# Design review: a minibinder for a bacterial CENP-V/GFA domain protein

The starting design was a 70-residue minibinder of three helices, seated mainly by its third helix against a bacterial CENP-V/GFA domain-containing protein. Every structure and binding effect described here was predicted by computation, not measured.

Target sequence: MSLKGICLCGEVSFELSGALPPIYQCHCSLCRKVSGSSSNSALIVKADNFKWLSSTNSIGRYVSSSGFKSEFCQCCGSPVPNLSSSKDKYWVPAELMSEDLETTIKAHVYVNSRANWDEAFICDNVEEFATMPSESEWLKLSDKPYA

Starting design: GSNVEFAASLSSAERRRLLRELNEIYERAKRLFKEAEGRGDEEAAEAYAKIMVGSMDLMLSLMMEIMKEN

Predicted complex (target, then binder):
């Protein structure tokens, strides 16, 4: 199997081969800071199953004092894959893949570190909308109390 | 090195046990890293950072194998 990934602006692209691993979500505080969101969603692939299709010249890198790494496209800011410290695997942001993935989320890790606004799946007053809600639906939502 | 191969060689029970133990090691090293930084002990902070990086790398390899089991 061969699947291509690309950043938002197209400057960084790569290819995954072999069987596609499942997705995991990490809710630790570093992953929340790096993403600016509730979690990172990612795949871990063997290095032999990964190759760059683009130059890596536009990849920026941040390394914290504790050795945490964040790599991103300097043009658009997309997080991009990075090689593990042992060099045997790549961490791959799940939504850089160009097509719908035939894989699923199999794990949530560091759930005790979730943001306080990020409920742990048991909340009756959270609405789901297939697309953007209408103005009247938005108004109804803002009046909804906690259950 | 070969953390992916090592993780693949373990049983399911061994992977899960080791993942828990490594997470405890990682969290301890993180606290000790912060303490060393706070007192300006650069050598200790570097040592704890290396433990954090190495333990996280192995934990990711174990998690990768655990997720394939399902």

Midway along helix 3, binder Asp57 hydrogen-bonded to target loop residues Ser85 and Ser86 and formed a salt bridge with target Lys89, despite the like charge of target Asp88 nearby. Binder Ser61 also hydrogen-bonded to that lysine. Further along, Met63 rested on target Tyr24, Met64 on target Ile44, and Met67 on target Pro22, Tyr24, Lys106 and Ala107.

At the other end of the interface, the target's Ser65–Gly67 loop met binder Phe33 and Glu37 from helix 2 and Ala49, Met52 and Val53 from helix 3. Binder Asn23 hydrogen-bonded to target Tyr110, and the binder's N-terminus lay along target Ser86 and Asp88. This design served as the current lead until a candidate outranked it.

## Candidate 1: Ser2 to Ile, Met63 to His, Lys68 to Glu

This candidate was predicted to bind far worse than the starting design. Met63 had packed against target Tyr24, while Ser2 and Lys68 had only grazed the target. No reliable pose emerged, so the new contacts were unknown. A polar histidine may have suited the tyrosine ring less well than flexible methionine, though the swaps could not be separated.

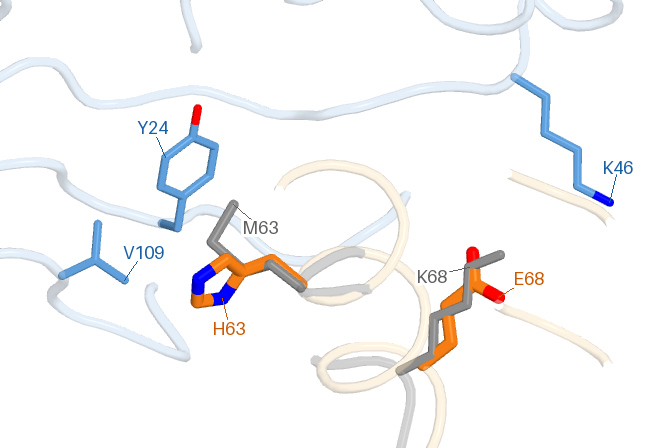
Met63 to His and Lys68 to Glu, overlaid on the earlier pose near target Tyr24, Lys46 and Val109, with old side chains gray, new ones orange and target residues blue. The close-ups each come from a single predicted structure, whose polar contacts are dashed; the text goes by what most predictions agree on, which may be fewer bonds.

## Candidate 2: Gly1 to Asp, Glu37 to Tyr

By the model, this pair made the design far less likely to bind. Gly1 had shared a backbone hydrogen bond with target Ser86, and Glu37 had hydrogen-bonded to target Ser65. The variant could not be placed with confidence; lost flexibility at the terminus or a bulky ring beside the serine could each have contributed.

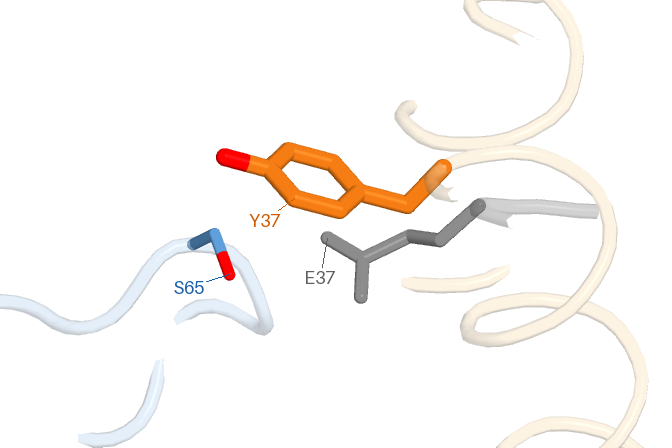
Glu37 to Tyr beside target Ser65.

## Candidate 3: Lys30 to Gln, Glu37 to Asp, Asp57 to Tyr

Predicted binding fell sharply, and the model settled on no clear pose. Lys30 had made no steady contact, making the other swaps likelier causes. Tyrosine could not reproduce Asp57's salt bridge with target Lys89, and the shorter Asp37 might not have reached target Ser65.

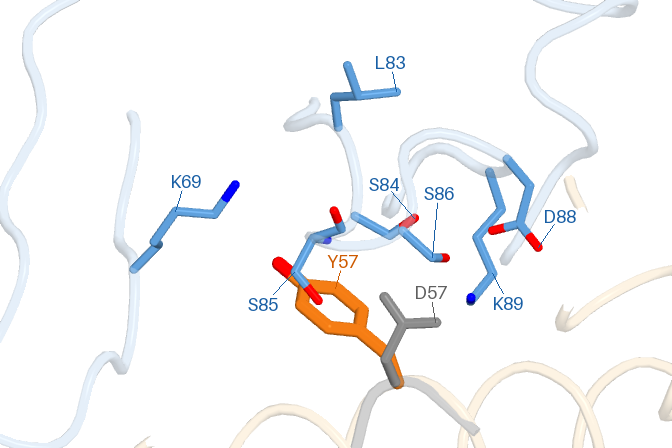
Asp57 to Tyr, overlaid on the earlier pose near target Ser84, Ser85, Ser86, Asp88 and Lys89.

## Candidate 4: Lys30 to Met, Met52 to Ile

The modelled interface improved, and this candidate became the current lead. On helix 2, Met30 brushed target Ser66 where lysine had held no steady contact. Ile52 touched the same serine more lightly than methionine had, and further away binder Met64 gained packing against target Lys46. The binder may have settled a little differently, but these small changes did not clearly explain the gain.

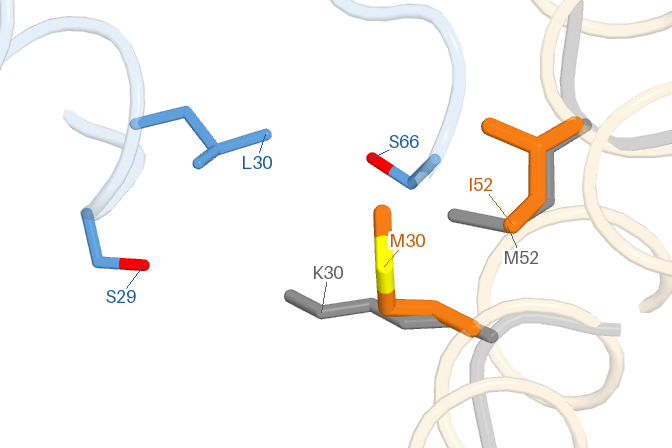
Met52 to Ile and Lys30 to Met, with target Ser29, Leu30 and Ser66.

## Candidate 5: Glu27 to Ala, Phe33 to Tyr, Glu37 to Pro

With these helix 2 swaps, the modelled interface deteriorated severely. Tyr33 kept the packing on target Ser65 and Ser66 and added a hydrogen bond to the former. Pro37, however, lost glutamate's bond to that serine, and Ala27 lost a faint contact with target Tyr110. Proline lacks the backbone NH that helices rely on, so it may also have disturbed helix 2.

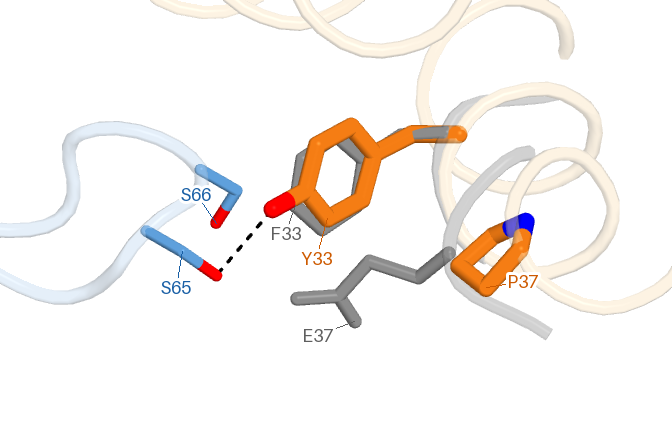
Phe33 to Tyr and Glu37 to Pro, with target Ser65 and Ser66.

## Candidate 6: Phe33 to Tyr, Glu37 to Tyr, Asp57 to Lys

The model judged this combination far less likely to bind than the current lead and gave it no dependable pose. Lys57 put a positive charge where aspartate had paired with target Lys89, plausibly turning attraction into repulsion. The two tyrosines also replaced residues that had held target Ser65.

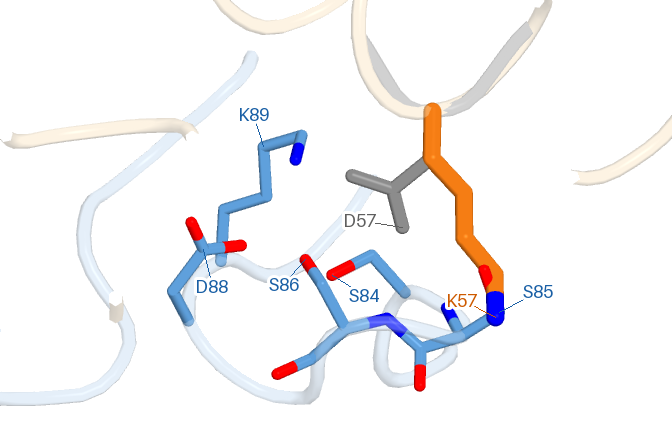
Asp57 to Lys, overlaid on the earlier pose near target Ser84, Ser85, Ser86, Asp88 and Lys89.

## Candidate 7: Glu37 to Arg, Met59 to Leu, Ser61 to Thr

This candidate was predicted to bind worse. Arg37 still hydrogen-bonded to target Ser65, and Thr61 kept the bond to target Lys89 while adding packing there. Leu59 gave up a light touch on target Tyr110, and binder Met64 came away from target Lys46. Those losses may have mattered; preserving the hydrogen bonds was not enough.

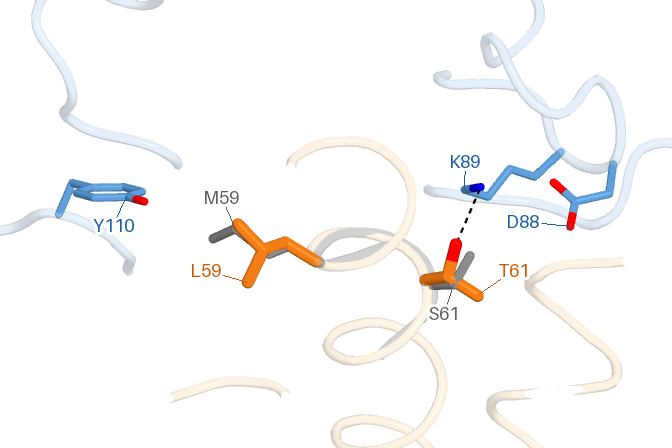
Ser61 to Thr and Met59 to Leu, with target Asp88, Lys89 and Tyr110.

## Candidate 8: Met30 to Leu, Asp57 to Ile, Met67 to Ile

Binding was predicted to be much worse, and the binder's position became uncertain. Isoleucine's side chain offered neither the hydrogen bonds nor the charge that Asp57 had presented to the target's serine loop and Lys89. Shortening Met67 might also have cost packing on target Pro22, Tyr24 and Lys106, whereas Met30 had little contact to lose.

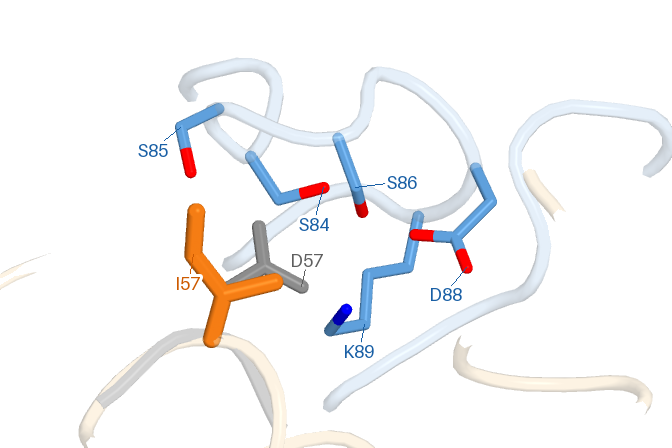
Asp57 to Ile, overlaid on the earlier pose near target Ser84, Ser85, Ser86, Asp88 and Lys89.

## Candidate 9: Phe33 to Tyr, Ala49 to His, Met64 to His

These swaps left the design far less likely to bind, by the model, with no trustworthy pose to inspect. In the current lead, Phe33 and Ala49 both met target Ser66, and Met64 lay across target strand residues Ile44, Val45 and Lys46. Histidine may have been too large at position 49 or too polar at position 64.

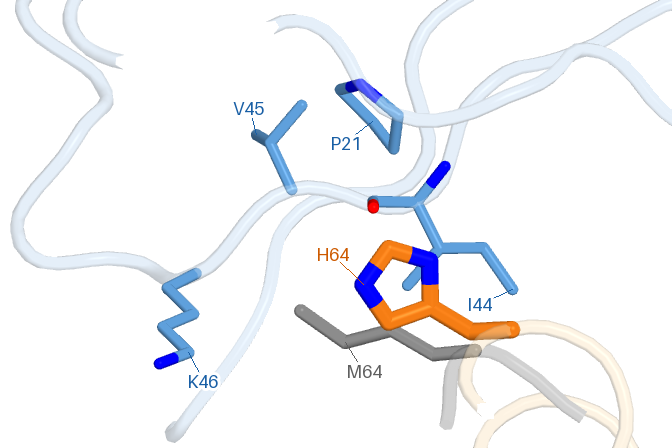
Met64 to His, with target Pro21, Ile44, Val45 and Lys46.

## Candidate 10: Ala13 to Glu, Phe33 to His, Leu60 to Met

This candidate was predicted to bind better and took over as the current lead. His33 preserved ring packing on target Ser65 and Ser66 and added a hydrogen bond to the backbone of the former. Where Leu60 had only skimmed the surface, the longer, unbranched Met60 packed against target Ile44 and Trp91. Either gain could have accounted for the result. Position 13 made no steady contact before or after.

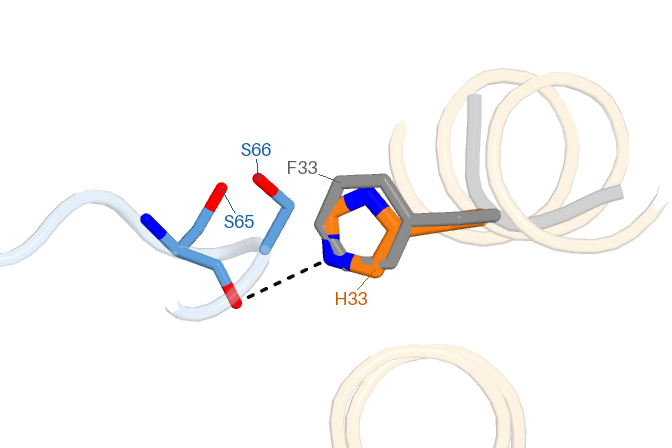
Phe33 to His beside target Ser65 and Ser66.

## Candidate 11: Asn23 to Asp, Gly54 to Glu, Met60 to Glu

The modelled interface deteriorated. Asp23 kept asparagine's hydrogen bond and packing with target Tyr110, and position 54 remained without a steady partner. Glu60 still lay against target Ile44 but lost target Trp91, suggesting that a charged tip fitted this hydrophobic patch poorly.

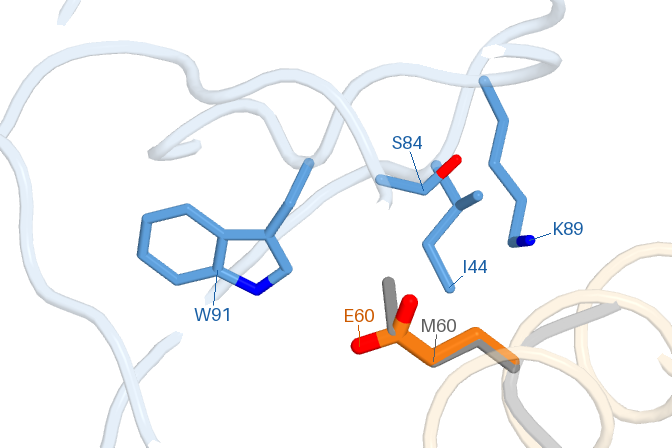
Met60 to Glu, with target Ile44, Ser84, Lys89 and Trp91.

## Candidate 12: Ala49 to Arg, Ser61 to Lys

The pair was predicted to bind far worse and yielded no convincing complex. Both swaps put long, positive side chains in place of small ones. Arginine may have crowded target Ser66, where Ala49 had nestled, and lysine may have repelled target Lys89, formerly Ser61's hydrogen-bond partner.

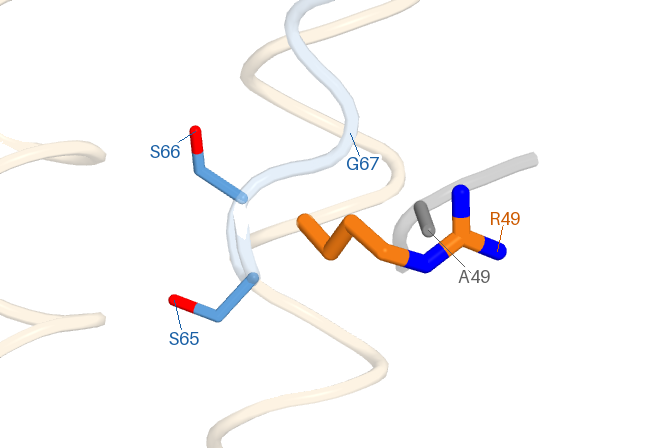
Ala49 to Arg, with target Ser65, Ser66 and Gly67.

## Candidate 13: Glu27 to Met, Gly54 to Glu, Lys68 to Gln

By the model, this candidate was more likely to bind, and it became the current lead. Binder Lys68 had sat close to target Lys46; neutral Gln68 removed that pairing of like charges and lightly touched target Pro21 and Pro22. Relief of repulsion was a plausible cause, though it was not tested alone. Met27 lost glutamate's marginal contact with target Tyr110, and Glu54 made no steady contact.

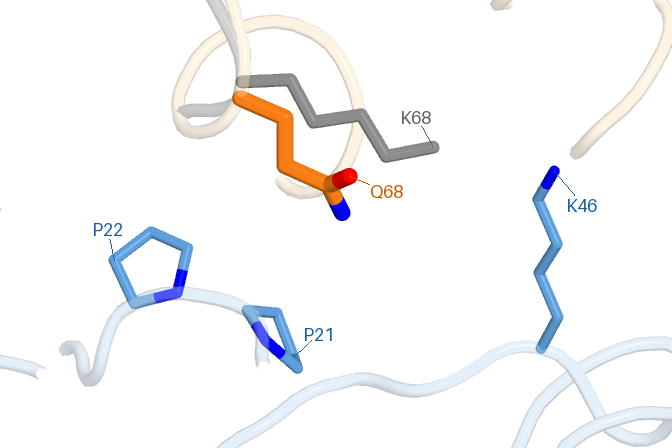
Lys68 to Gln, with target Pro21, Pro22 and Lys46.

## Candidate 14: Asn3 to Pro, Glu37 to Leu, Asp57 to Asn

Predicted binding dropped steeply, and no pose was well supported. Asp57 had been bonding to target Ser84, Ser85 and Ser86 and pairing with target Lys89; asparagine kept its size but not its charge. Leucine could not replace Glu37's bond to target Ser65, and proline may have upset Asn3's backbone bond to target Asp88, so the missing charge was only one possible cause.

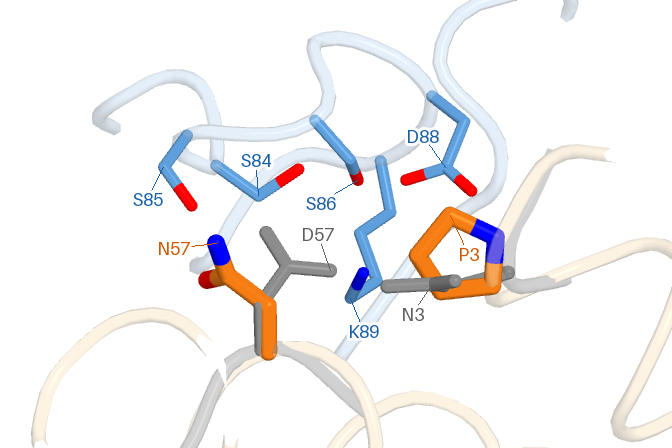
Asp57 to Asn and Asn3 to Pro, overlaid on the earlier pose near target Ser84, Ser85, Ser86, Asp88 and Lys89.

## Candidate 15: Ile52 to Val, Met63 to Gln

The modelled interface deteriorated greatly, although the contacts did little to explain why. Val52 still grazed target Ser66, Gln63 still rested on target Tyr24, and binder Met67 even gained packing on target Ala107. As with histidine earlier, a polar residue at position 63 may have been a poorer partner for the tyrosine ring.

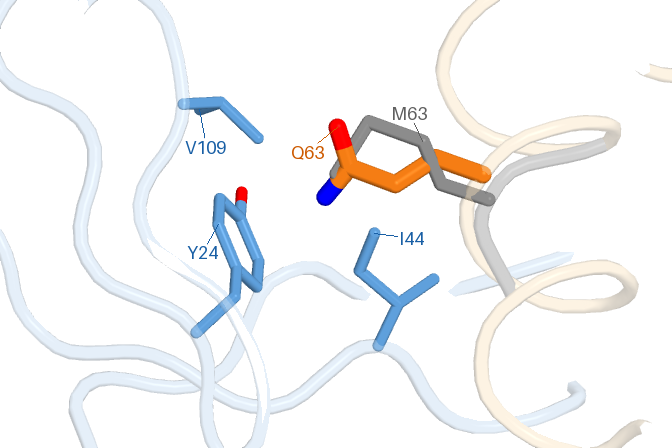
Met63 to Gln, with target Tyr24, Ile44 and Val109.

## Candidate 16: Lys34 to Ala, Glu42 to Lys, Leu58 to Met

Predicted binding was essentially unchanged, and the current lead was kept. None of these positions on helices 2 and 3 held a steady target contact before or after, which probably explained why even a charge reversal was tolerated.

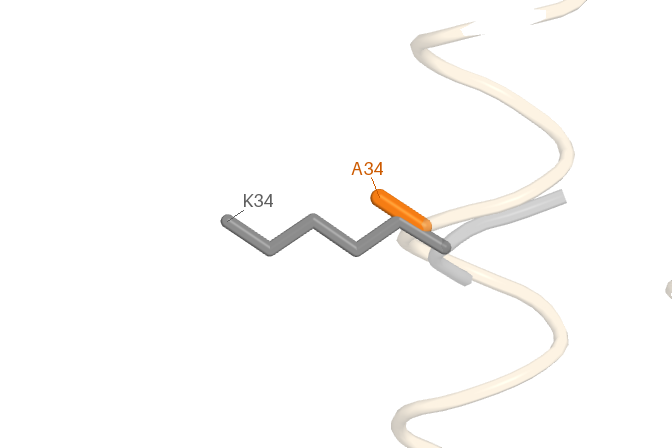
Lys34 to Ala, with no target residue near enough to be drawn.

## Candidate 17: Val53 to Thr, Asp57 to His, Ser61 to Asp

The model rated this candidate far less likely to bind and could not seat it reliably. Thr53 added polarity where valine had covered target Gly67, and His57 removed the carboxylate facing the target's serine loop. An aspartate one turn along, where Ser61 had bonded to target Lys89, did not rescue the combination.

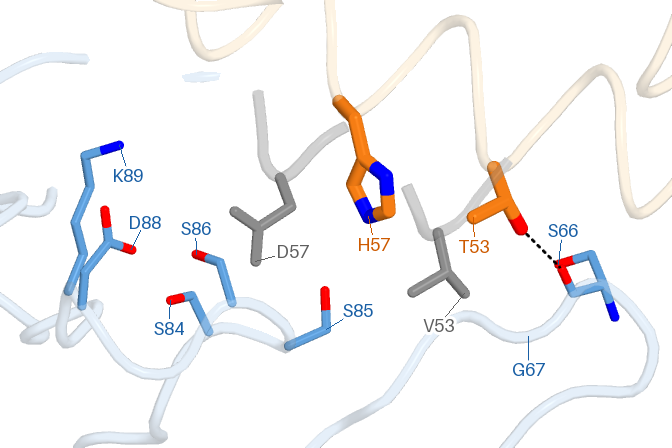
Asp57 to His and Val53 to Thr, overlaid on the earlier pose near target Ser66, Gly67, Ser84 to Ser86, Asp88 and Lys89.

## The resulting design

Candidate 13 was the best overall, with a confidently modelled interface, and was predicted to bind far better than the start. It carried Lys30 to Met and Met52 to Ile from candidate 4; Ala13 to Glu, Phe33 to His and Leu60 to Met from candidate 10; and its own Glu27 to Met, Gly54 to Glu and Lys68 to Gln.

Final sequence: GSNVEFAASLSSEERRRLLRELNEIYMRAMRLHKEAEGRGDEEAAEAYAKIIVESMDLMMSLMMEIMQEN

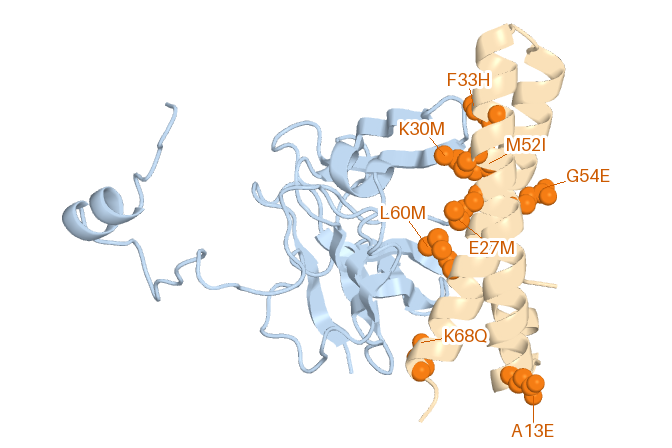
The whole final complex, with the target pale blue, the binder pale orange and side chains that differ from the start as orange spheres.

## What this target wants from a binder

The predictions favored a short, acidic side chain at binder position 57, facing target Ser84 to Ser86 and Lys89, supported by a small hydroxyl-bearing residue at 61. Every candidate that replaced Asp57 was predicted to bind far worse, although each also carried other swaps.

They also favored long, flexible, nonpolar side chains over the target's strands: Met60 on target Ile44 and Trp91, Met63 and Met67 around target Tyr24, and Met64 on target Ile44 and Lys46. At the target's Ser65–Gly67 loop, the preferred arrangement combined compact Ala49 and Val53 with hydrogen bonds from His33 and Glu37. Around the edges, Asn23 held target Tyr110, while backbone hydrogen bonds linked Asn3 and Val4 to target Asp88 and Glu69 to target Lys106.

Because swaps came in groups, the cautions remained inferences. The predictions argued against positive charge near target Lys89 or Lys46, polar replacements for the interface methionines, bulk at position 49 and proline within helix 2. Binder positions 34, 42 and 58 accepted the swaps tried with little predicted effect.